# Reading an Interface, Edit by Edit: A Nanobody on a Transposase Zinc-Finger Binding Domain

The surface the binder covers is a mixed one. An N-terminal loop and a short helix offer acidic side chains beside a leucine, and a later loop adds a tyrosine, a methionine, prolines and histidines. The target is the IS66 transposase zinc-finger binding domain-containing protein from an unclassified Pseudovibrio. The binder is a nanobody, numbered here sequentially along its chain.

Target sequence: MENRPVTLADLKELDAPVRAHCNNCQNADYVSTEGMPEDTIVIYIARKLRCSRCGSKDVTSRPCYQHMVPQHPQETSQR

Starting binder sequence: QVQLQESGGGLVQAGGSLRLSCAASGSISSSSAMGWYRQAPGKEREFVATILSTERRLYADSVKGRFTISRDNAKNTVYLQMNSLKPEDTAVYYCAVIMRGRNRRRRYYAYWGQGTQVTVSS

Co-folded model of the target and the binder:
Amino acid sequence: MENRPVTLADLKELDAPVRAHCNNCQNADYVSTEGMPEDTIVIYIARKLRCSRCGSKDVTSRPCYQHMVPQHPQETSQR
Amino acid sequence: QVQLQESGGGLVQAGGSLRLSCAASGSISSSSAMGWYRQAPGKEREFVATILSTERRLYADSVKGRFTISRDNAKNTVYLQMNSLKPEDTAVYYCAVIMRGRNRRRRYYAYWGQGTQVTVSS
């Protein structure tokens, strides 16, 4: 069983973004991963973040798997 | 294009098990991820599990340790083994294939099945 943490390379197949959550004020937002190496561990991104609302360092970062909700299954997505 | 056929849903008592299957027909990219999402009445569709082309398996926290995703590449079929089922697992379960679009925009698409009902009674 592979136990390694999820990386940005893993999320690339899903086109999945990273979302940060502030444990102090419950604010959440997407995190830009532009320029980050593909081997970046998603849950460690939060170590470099502060909440934009309250300034707390008590932030978690996690993959967001909900980002793609395309059209009804009997149609392919348009361009 | 890709068509998905889910099976294996039904009614089961809490603590029970079900195995869902999803057979894909049509052309699937070798870099596709296959997975499962679920939707309970009045709630948004939520991620359950995915298996990547690298065979990496990813799970929602709410199902880790209880659900196992697997894939049979020869049959283009993905499975979801659901153990220790709880009433809160009740939902319509949708199979999804996520692959890059064929045009130069490089958009990602999800192809969805029609869904299979899973009902867990207490």

Everything below, structures and shifts in binding alike, is computed, not measured.

In the starting model, the second binding loop (CDR2) does much of the work. Its Leu52 lies against the target's Asp10, Glu13 and Leu14, its Ser53 hydrogen-bonds to Glu13, and its Arg56 forms a salt bridge with Asp10. In the third loop (CDR3), Ile98 meets Leu14 and Tyr108 reaches Lys12 and Asp15. From the framework, Arg45 and Phe47 touch Gln66 and Tyr65. Each round tests one or two edits on the best design so far, the baseline. Try guessing each outcome as the edit appears.

## Round 1: Ile98Val

The likely effect of Ile98Val is that binding gets neither stronger nor weaker, so the baseline stays. Ile98, in CDR3, rests on the target's Leu14. Valine keeps that contact and adds one with the target's Val69. Both side chains are greasy and similar in size, which probably explains the small difference.

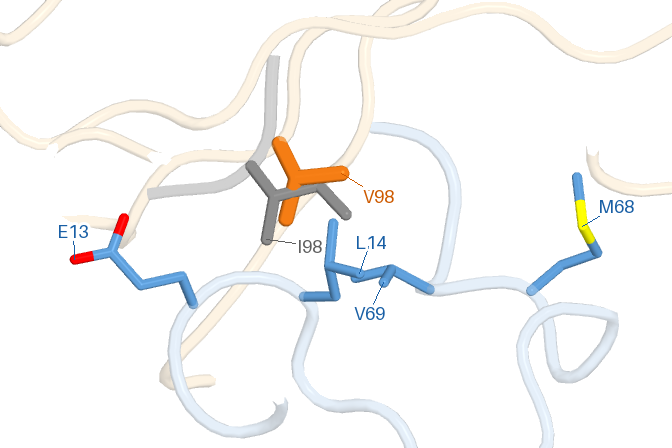
Ile98Val beside the target's Glu13, Leu14, Met68 and Val69, with the old side chain in gray, the new one in orange and the target in blue. Dashes in these pictures mark polar contacts in a single prediction; the text follows the consensus of the predictions, so the two can differ.

## Round 2: Ser53Ala

The predicted effect of Ser53Ala on binding, judged against the baseline, is about neutral, and the edit is not kept. Ser53, in CDR2, bonds to the target's Glu13 through both its backbone and its side chain. Alanine has no hydroxyl, so only the backbone bond remains. That surviving bond may be enough here.

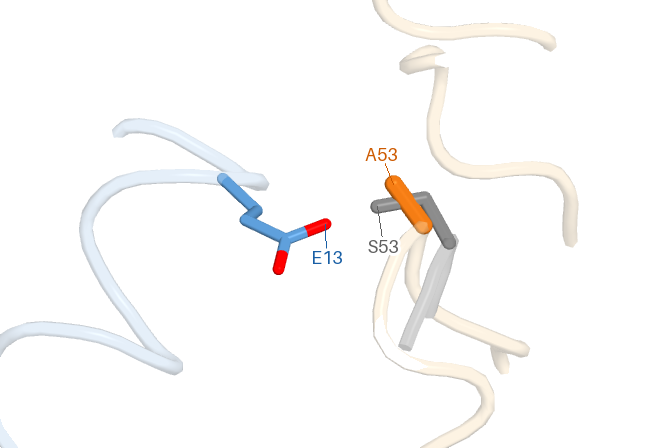
Ser53Ala beside the target's Glu13.

## Round 3: Leu58Ile

The modeled complex suggests that Leu58Ile, versus the baseline, leaves binding to the target about unchanged; the baseline stands. Leu58 sits at the end of CDR2 against the target's Tyr65, and isoleucine holds the same contact. The two side chains have the same number of atoms and are equally nonpolar, so a near-tie is unsurprising.

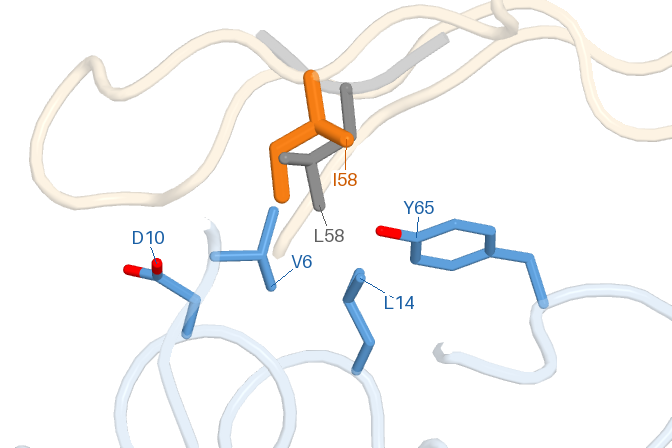
Leu58Ile near the target's Val6, Asp10, Leu14 and Tyr65.

## Round 4: Arg56Leu + Tyr109Gln

Tagged Arg56Leu + Tyr109Gln, the binder is now predicted to bind the target about as before, and neither edit is carried forward. In CDR2, Arg56 gives up its salt bridge with the target's Asp10 and its hydrogen bond to the backbone of Arg4, but also its like-charge closeness to Arg4. Leucine still lies against both residues. In CDR3, position 109 has no lasting target contact before or after. The pose shifts too, so the balance is hard to assign.

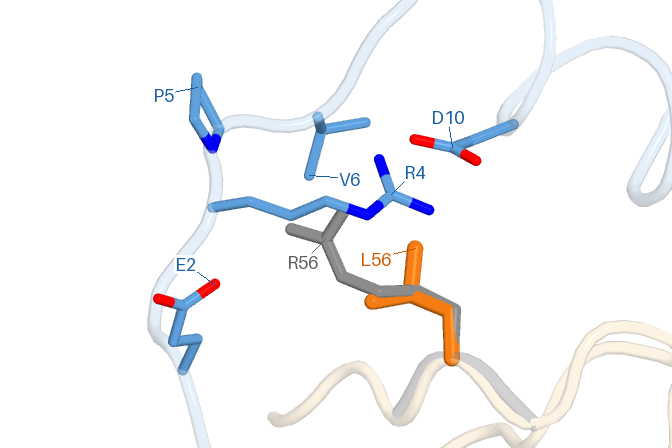
Arg56Leu near the target's Glu2, Arg4, Pro5, Val6 and Asp10.

## Round 5: Arg57Glu

Predicted binding verdict, Arg57Glu in the binder: about steady, with the baseline retained. This CDR2 edit reverses a charge, yet neither side chain makes a lasting contact with the target. A position so loosely engaged probably has little say in binding.

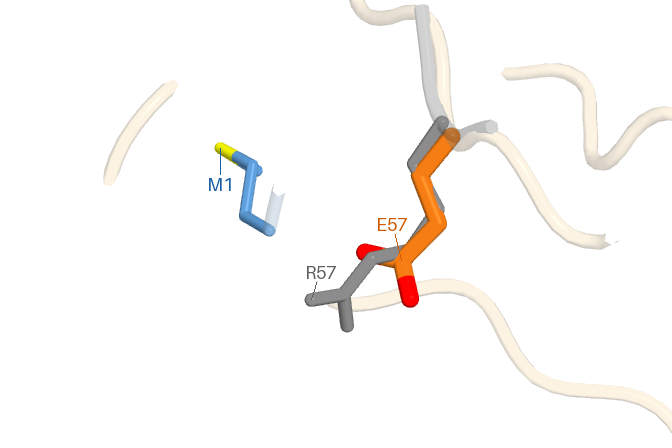
Arg57Glu near the target's Met1.

## Round 6: Leu52His + Ala110Gly

The likely effect of Leu52His + Ala110Gly is that binding gets weaker, so the baseline stays. Leu52, in CDR2, lies against the target's Asp10, Glu13 and Leu14; Ala110, in CDR3, only grazes Pro70. The model cannot place either replacement reliably. Histidine is more polar than leucine and may suit Leu14 less well, but the two edits are not separated.

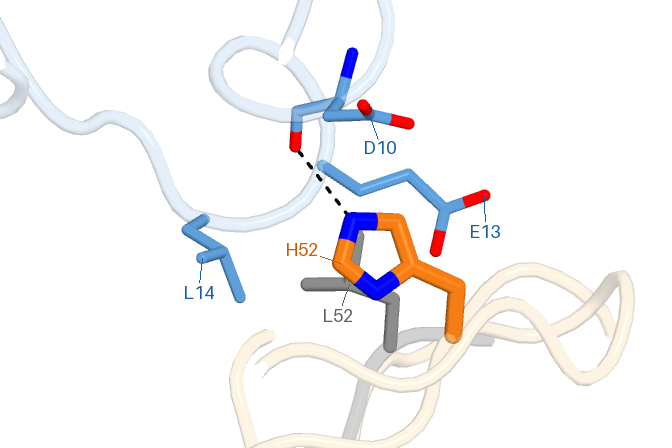
Leu52His near the target's Asp10, Glu13 and Leu14.

## Round 7: Tyr108Leu

The predicted effect of Tyr108Leu on binding, judged against the baseline, is a large improvement, and the edit becomes part of the new baseline. In CDR3, Tyr108 hydrogen-bonds to the backbone of the target's Lys12 and touches Asp15. Leucine loses that bond but keeps Asp15 and gains Leu14 and Val69. The binder's Tyr37 and Trp112 also come to rest on the target's Met68. A nonpolar side chain likely suits this greasy patch better.

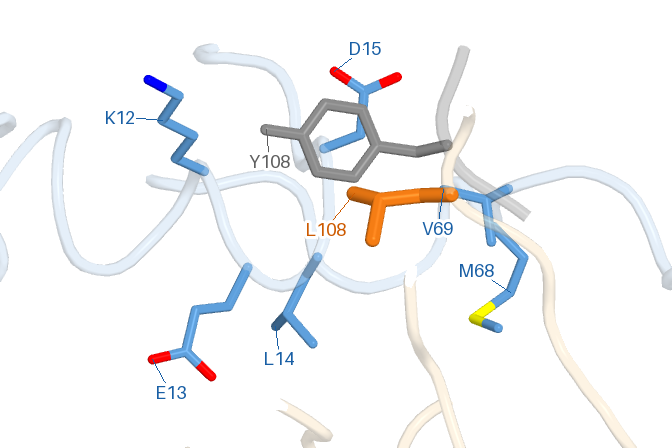
Tyr108Leu among the target's Lys12, Glu13, Leu14, Asp15, Met68 and Val69.

## Round 8: Arg56Glu

The modeled complex suggests that Arg56Glu, versus the baseline, greatly loosens binding to the target; the edit is dropped. In the current baseline, Arg56 forms salt bridges with the target's Glu2 and Asp10, bonds to the backbone of Arg4, and touches Val6. Glutamate has no trustworthy placement in the model. Its negative charge would probably be repelled by Glu2 and Asp10, a problem that the neutral leucine of round 4 does not have.

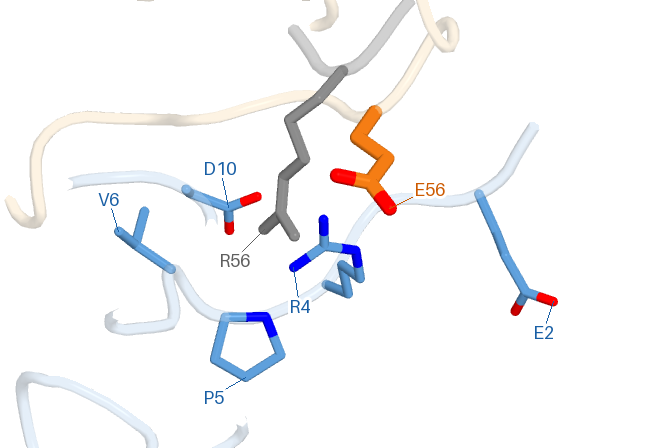
Arg56Glu near the target's Glu2, Arg4, Pro5, Val6 and Asp10.

## Round 9: Ser31Ile + Leu52Phe

Tagged Ser31Ile + Leu52Phe, the binder is now predicted to bind the target far less readily, and the baseline is kept. Ser31, in CDR1, makes only slight contact with the target's Glu13, while Leu52 sits on Asp10, Glu13 and Leu14. Neither new side chain can be placed with confidence. Phenylalanine is nonpolar like leucine but bulkier, so size may be the trouble at 52, although isoleucine at 31 could share the blame.

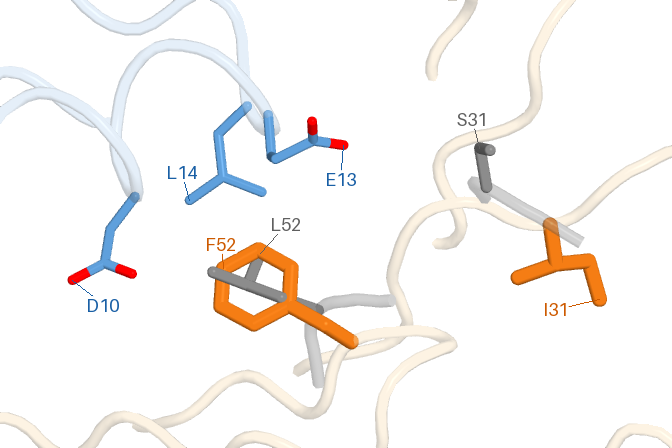
Leu52Phe and Ser31Ile near the target's Asp10, Glu13 and Leu14.

## Round 10: Thr50Ser

Predicted binding verdict, Thr50Ser in the binder: about steady, and the baseline does not change. Thr50, at the start of CDR2, touches the target's Leu14. Serine, smaller by one methyl group, still touches it, which fits the near-tie.

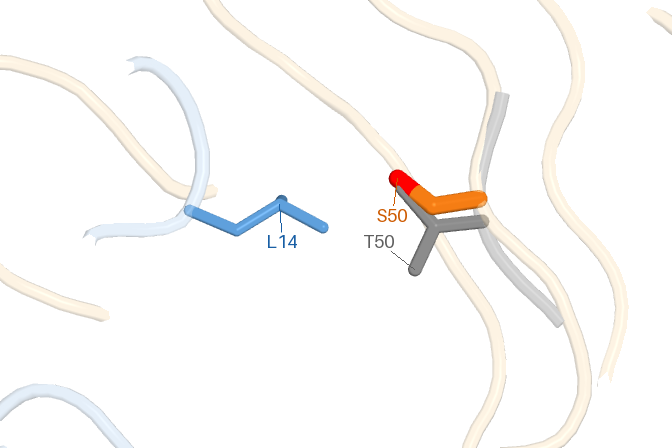
Thr50Ser beside the target's Leu14.

## Round 11: Ser53Lys + Arg102His

The likely effect of Ser53Lys + Arg102His is that binding gets weaker, so neither edit is kept. Lysine loses both of Ser53's hydrogen bonds to the target's Glu13. The binder's Ser32 picks up bonds to Glu13 and to its backbone, apparently without making up the difference. In round 2, alanine kept the backbone bond and held level, so losing that bond may matter. Position 102, in CDR3, has no lasting contact either way, but its share is untested.

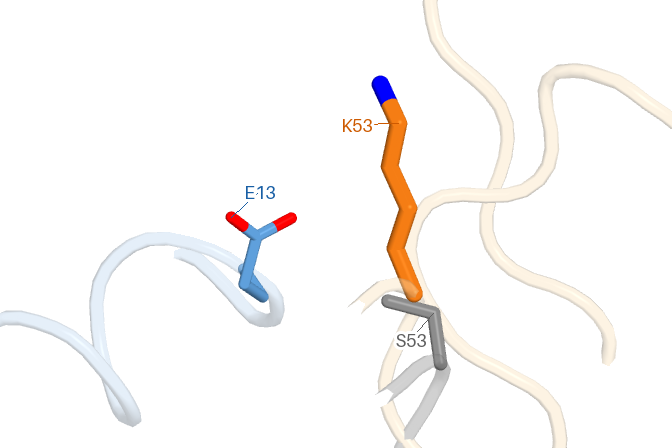
Ser53Lys near the target's Glu13.

## Round 12: Glu55Lys

The predicted effect of Glu55Lys on binding, judged against the baseline, is about neutral, and the baseline stands. Glu55, in CDR2, makes only a marginal contact with the target's Glu2, and lysine makes no lasting one. Replacing like charge with opposite charge might have been expected to help, but no new contact forms. Elsewhere, the backbone bond from the binder's Phe47 to the target's Gln66 disappears.

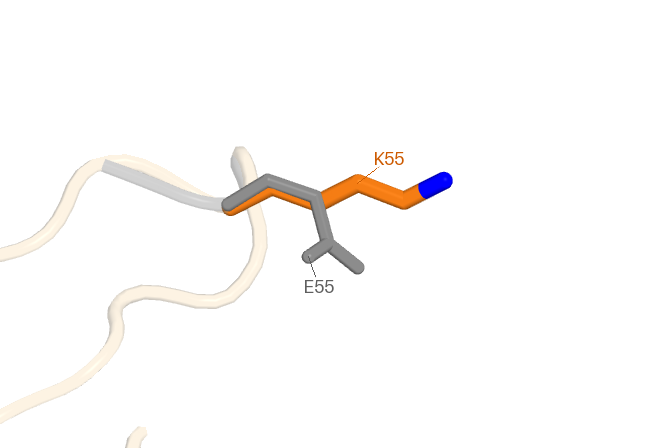
Glu55Lys, with no target residue close enough to be drawn.

## Round 13: Arg57Asp

The modeled complex suggests that Arg57Asp, versus the baseline, leaves binding to the target about unchanged, so the edit is set aside. Like arginine, aspartate just brushes the target's Glu2. This agrees with round 5, where glutamate also changed little: the edge of CDR2 appears tolerant of charge here.

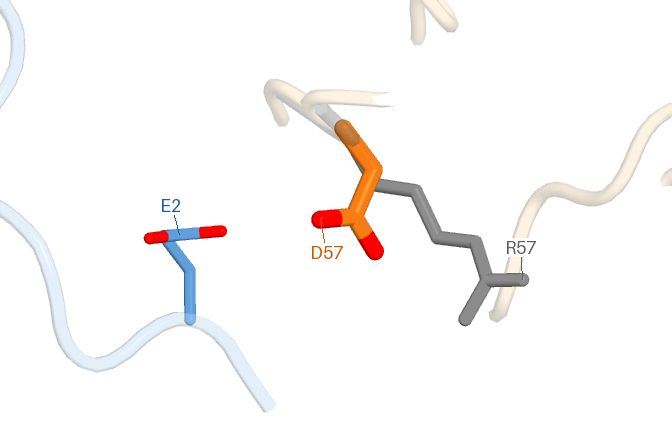
Arg57Asp near the target's Glu2.

## Round 14: Tyr109Pro

Tagged Tyr109Pro, the binder is now predicted to bind the target far less readily, and the edit is rejected. In this baseline, Tyr109 rests on the target's His72 and Pro73; proline has only a faint contact with Met68. The pose shifts. The binder's Leu108 loses Leu14 and Phe47 loses its bond to Gln66, while Tyr37 and Arg45 move onto Val69 and Trp112 onto Pro70. Losing the large aromatic side chain probably hurts, and the new contacts do not seem to compensate.

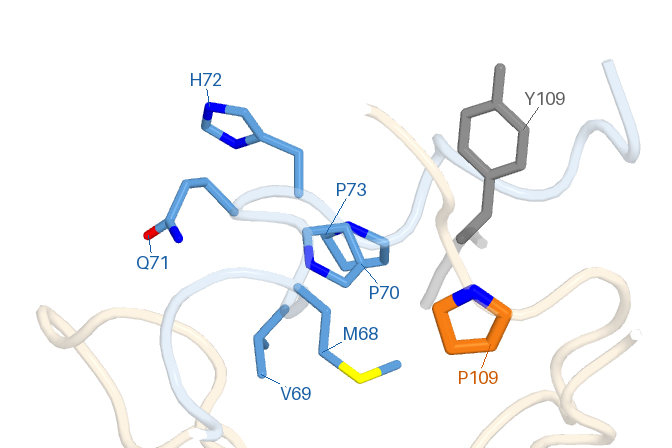
Tyr109Pro near the target's Met68, Val69, Pro70, Gln71, His72 and Pro73.

## Round 15: Arg56Phe + Tyr109Glu

Predicted binding verdict, Arg56Phe + Tyr109Glu in the binder: worsened, leaving the baseline in place. Phenylalanine touches the target's Asn3, Arg4, Val6 and Asp10 but cannot form Arg56's salt bridges. Glutamate loses Tyr109's contacts with His72 and Pro73. As the pose shifts, the binder's Phe47 leaves Tyr65 and Gln66 for Met68, Thr50 leaves Leu14, and Tyr37 gains Pro70 and a bond to the backbone of Met68. The pair cannot be untangled.

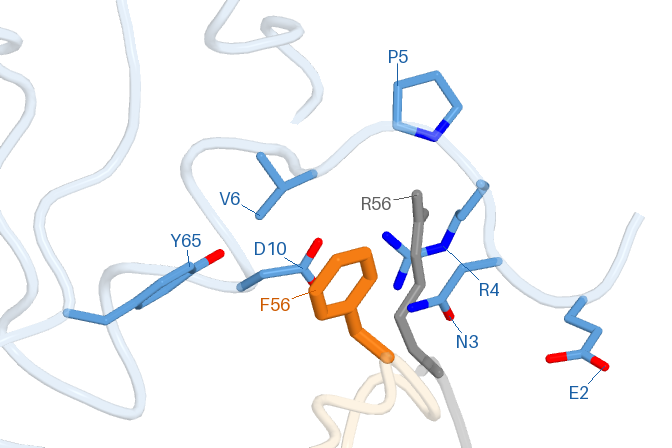
Arg56Phe near the target's Glu2, Asn3, Arg4, Pro5, Val6, Asp10 and Tyr65.

## Round 16: Leu52Gln + Ala110Ser

The likely effect of Leu52Gln + Ala110Ser is that binding gets weaker, and the baseline remains. Glutamine bonds to the backbone of the target's Asp10 and still touches Glu13, but loses Leu14. Serine keeps Ala110's backbone pairing with Pro70 and His72 and adds a side-chain bond to the backbone of Pro70. Arg56 also loses Val6, and Leu108 loses Val69. Polar glutamine may be a poor substitute beside Leu14, though the edits come together.

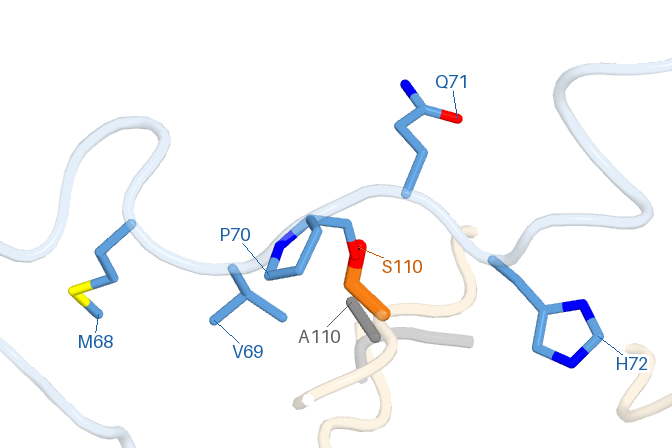
Ala110Ser near the target's Met68, Val69, Pro70, Gln71 and His72.

## Round 17: Glu55Gly + Arg56Leu

The predicted effect of Glu55Gly + Arg56Leu on binding, judged against the baseline, is an improvement, and both edits join the new baseline. Glycine, like glutamate before it, scarcely meets the target's Glu2. Leucine gives up Arg56's salt bridges with Glu2 and Asp10, yet still lies against Glu2, Arg4 and Asp10. It also removes a positive charge close to Arg4, which may offset part of the loss. The contacts do not fully explain the gain, and credit belongs to the pair.

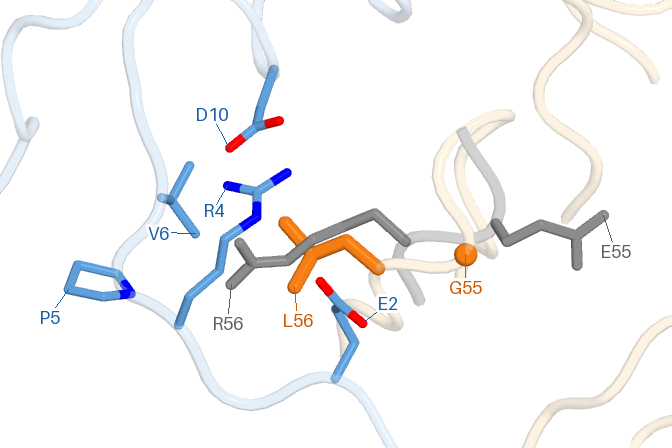
Arg56Leu and Glu55Gly near the target's Glu2, Arg4, Pro5, Val6 and Asp10.

## Round 18: Arg57Gly + Tyr111Gly

The modeled complex suggests that Arg57Gly + Tyr111Gly, versus the baseline, greatly loosens binding to the target; neither edit is kept. Tyr111, in CDR3, bonds to the target's His72 and lies against His72 and Gln74. Glycine, with no side chain, loses all of this, a likely source of harm. Position 57 has only slight contacts before and after. The pose shifts: the binder's Val2 loses its bond to Gln74, and Leu108 loses Asp15 and Val69. New contacts from Thr68, Arg106 and Trp112 do not appear to compensate.

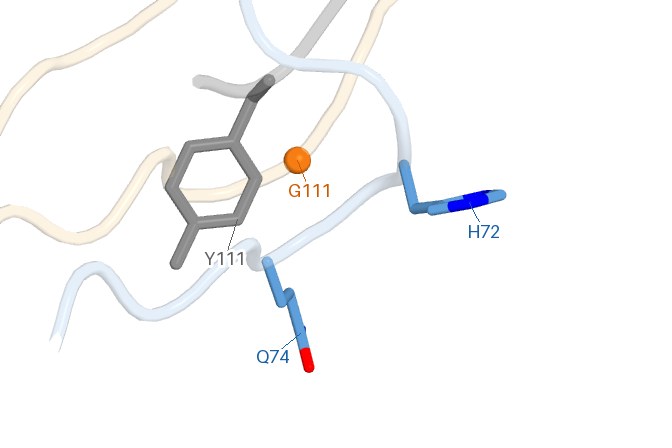
Tyr111Gly near the target's His72 and Gln74.

## The design that comes out on top

The overall best is the starting nanobody with Tyr108Leu, Glu55Gly and Arg56Leu. It is predicted to bind far better than the start, and its modeled interface carries moderate confidence.

Final binder sequence: QVQLQESGGGLVQAGGSLRLSCAASGSISSSSAMGWYRQAPGKEREFVATILSTGLRLYADSVKGRFTISRDNAKNTVYLQMNSLKPEDTAVYYCAVIMRGRNRRRRLYAYWGQGTQVTVSS

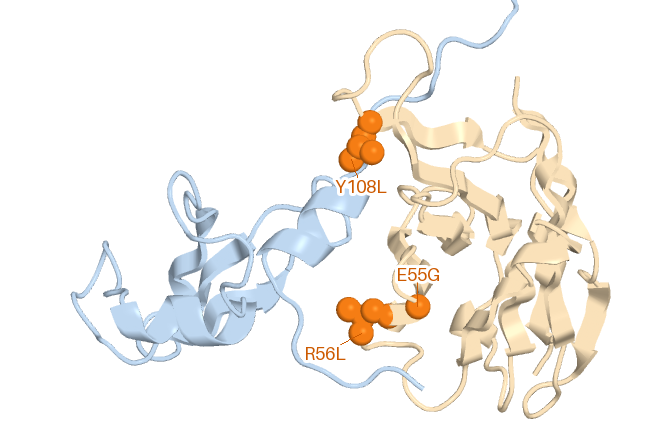
The whole final complex, with the target in pale blue, the binder in pale orange and the side chains that differ from the start as orange spheres.

## What this target wants from a binder

The predictions favor a nonpolar center. Leucine at 108, against the target's Leu14, Asp15 and Val69, has the clearest support, because it was tested alone and gave a large predicted gain. Leucine at 52 also looks valuable: histidine, phenylalanine and glutamine all fared worse, though each arrived with a second edit.

At 56, the predictions favor leucine when paired with glycine at 55. They warn against glutamate, which did badly alone beside the target's Glu2 and Asp10. Phenylalanine there is doubtful, having been tried only alongside a change at 109.

Along the target's His72 loop, keep the tyrosines. Proline at 109 was very costly by itself once Tyr109 had settled on His72 and Pro73. Tyr111 looks similarly important, although its loss was tested together with Arg57Gly. Ala110 contributes through its backbone pairing.

At 53, serine or alanine serves, since both keep the backbone bond to Glu13; lysine is suspect. Close substitutions at 50, 58 and 98 change little, and 57 accepts either acidic residue. For the next design, the predictions favor protecting the leucines and tyrosines first and using the tolerant positions for variation.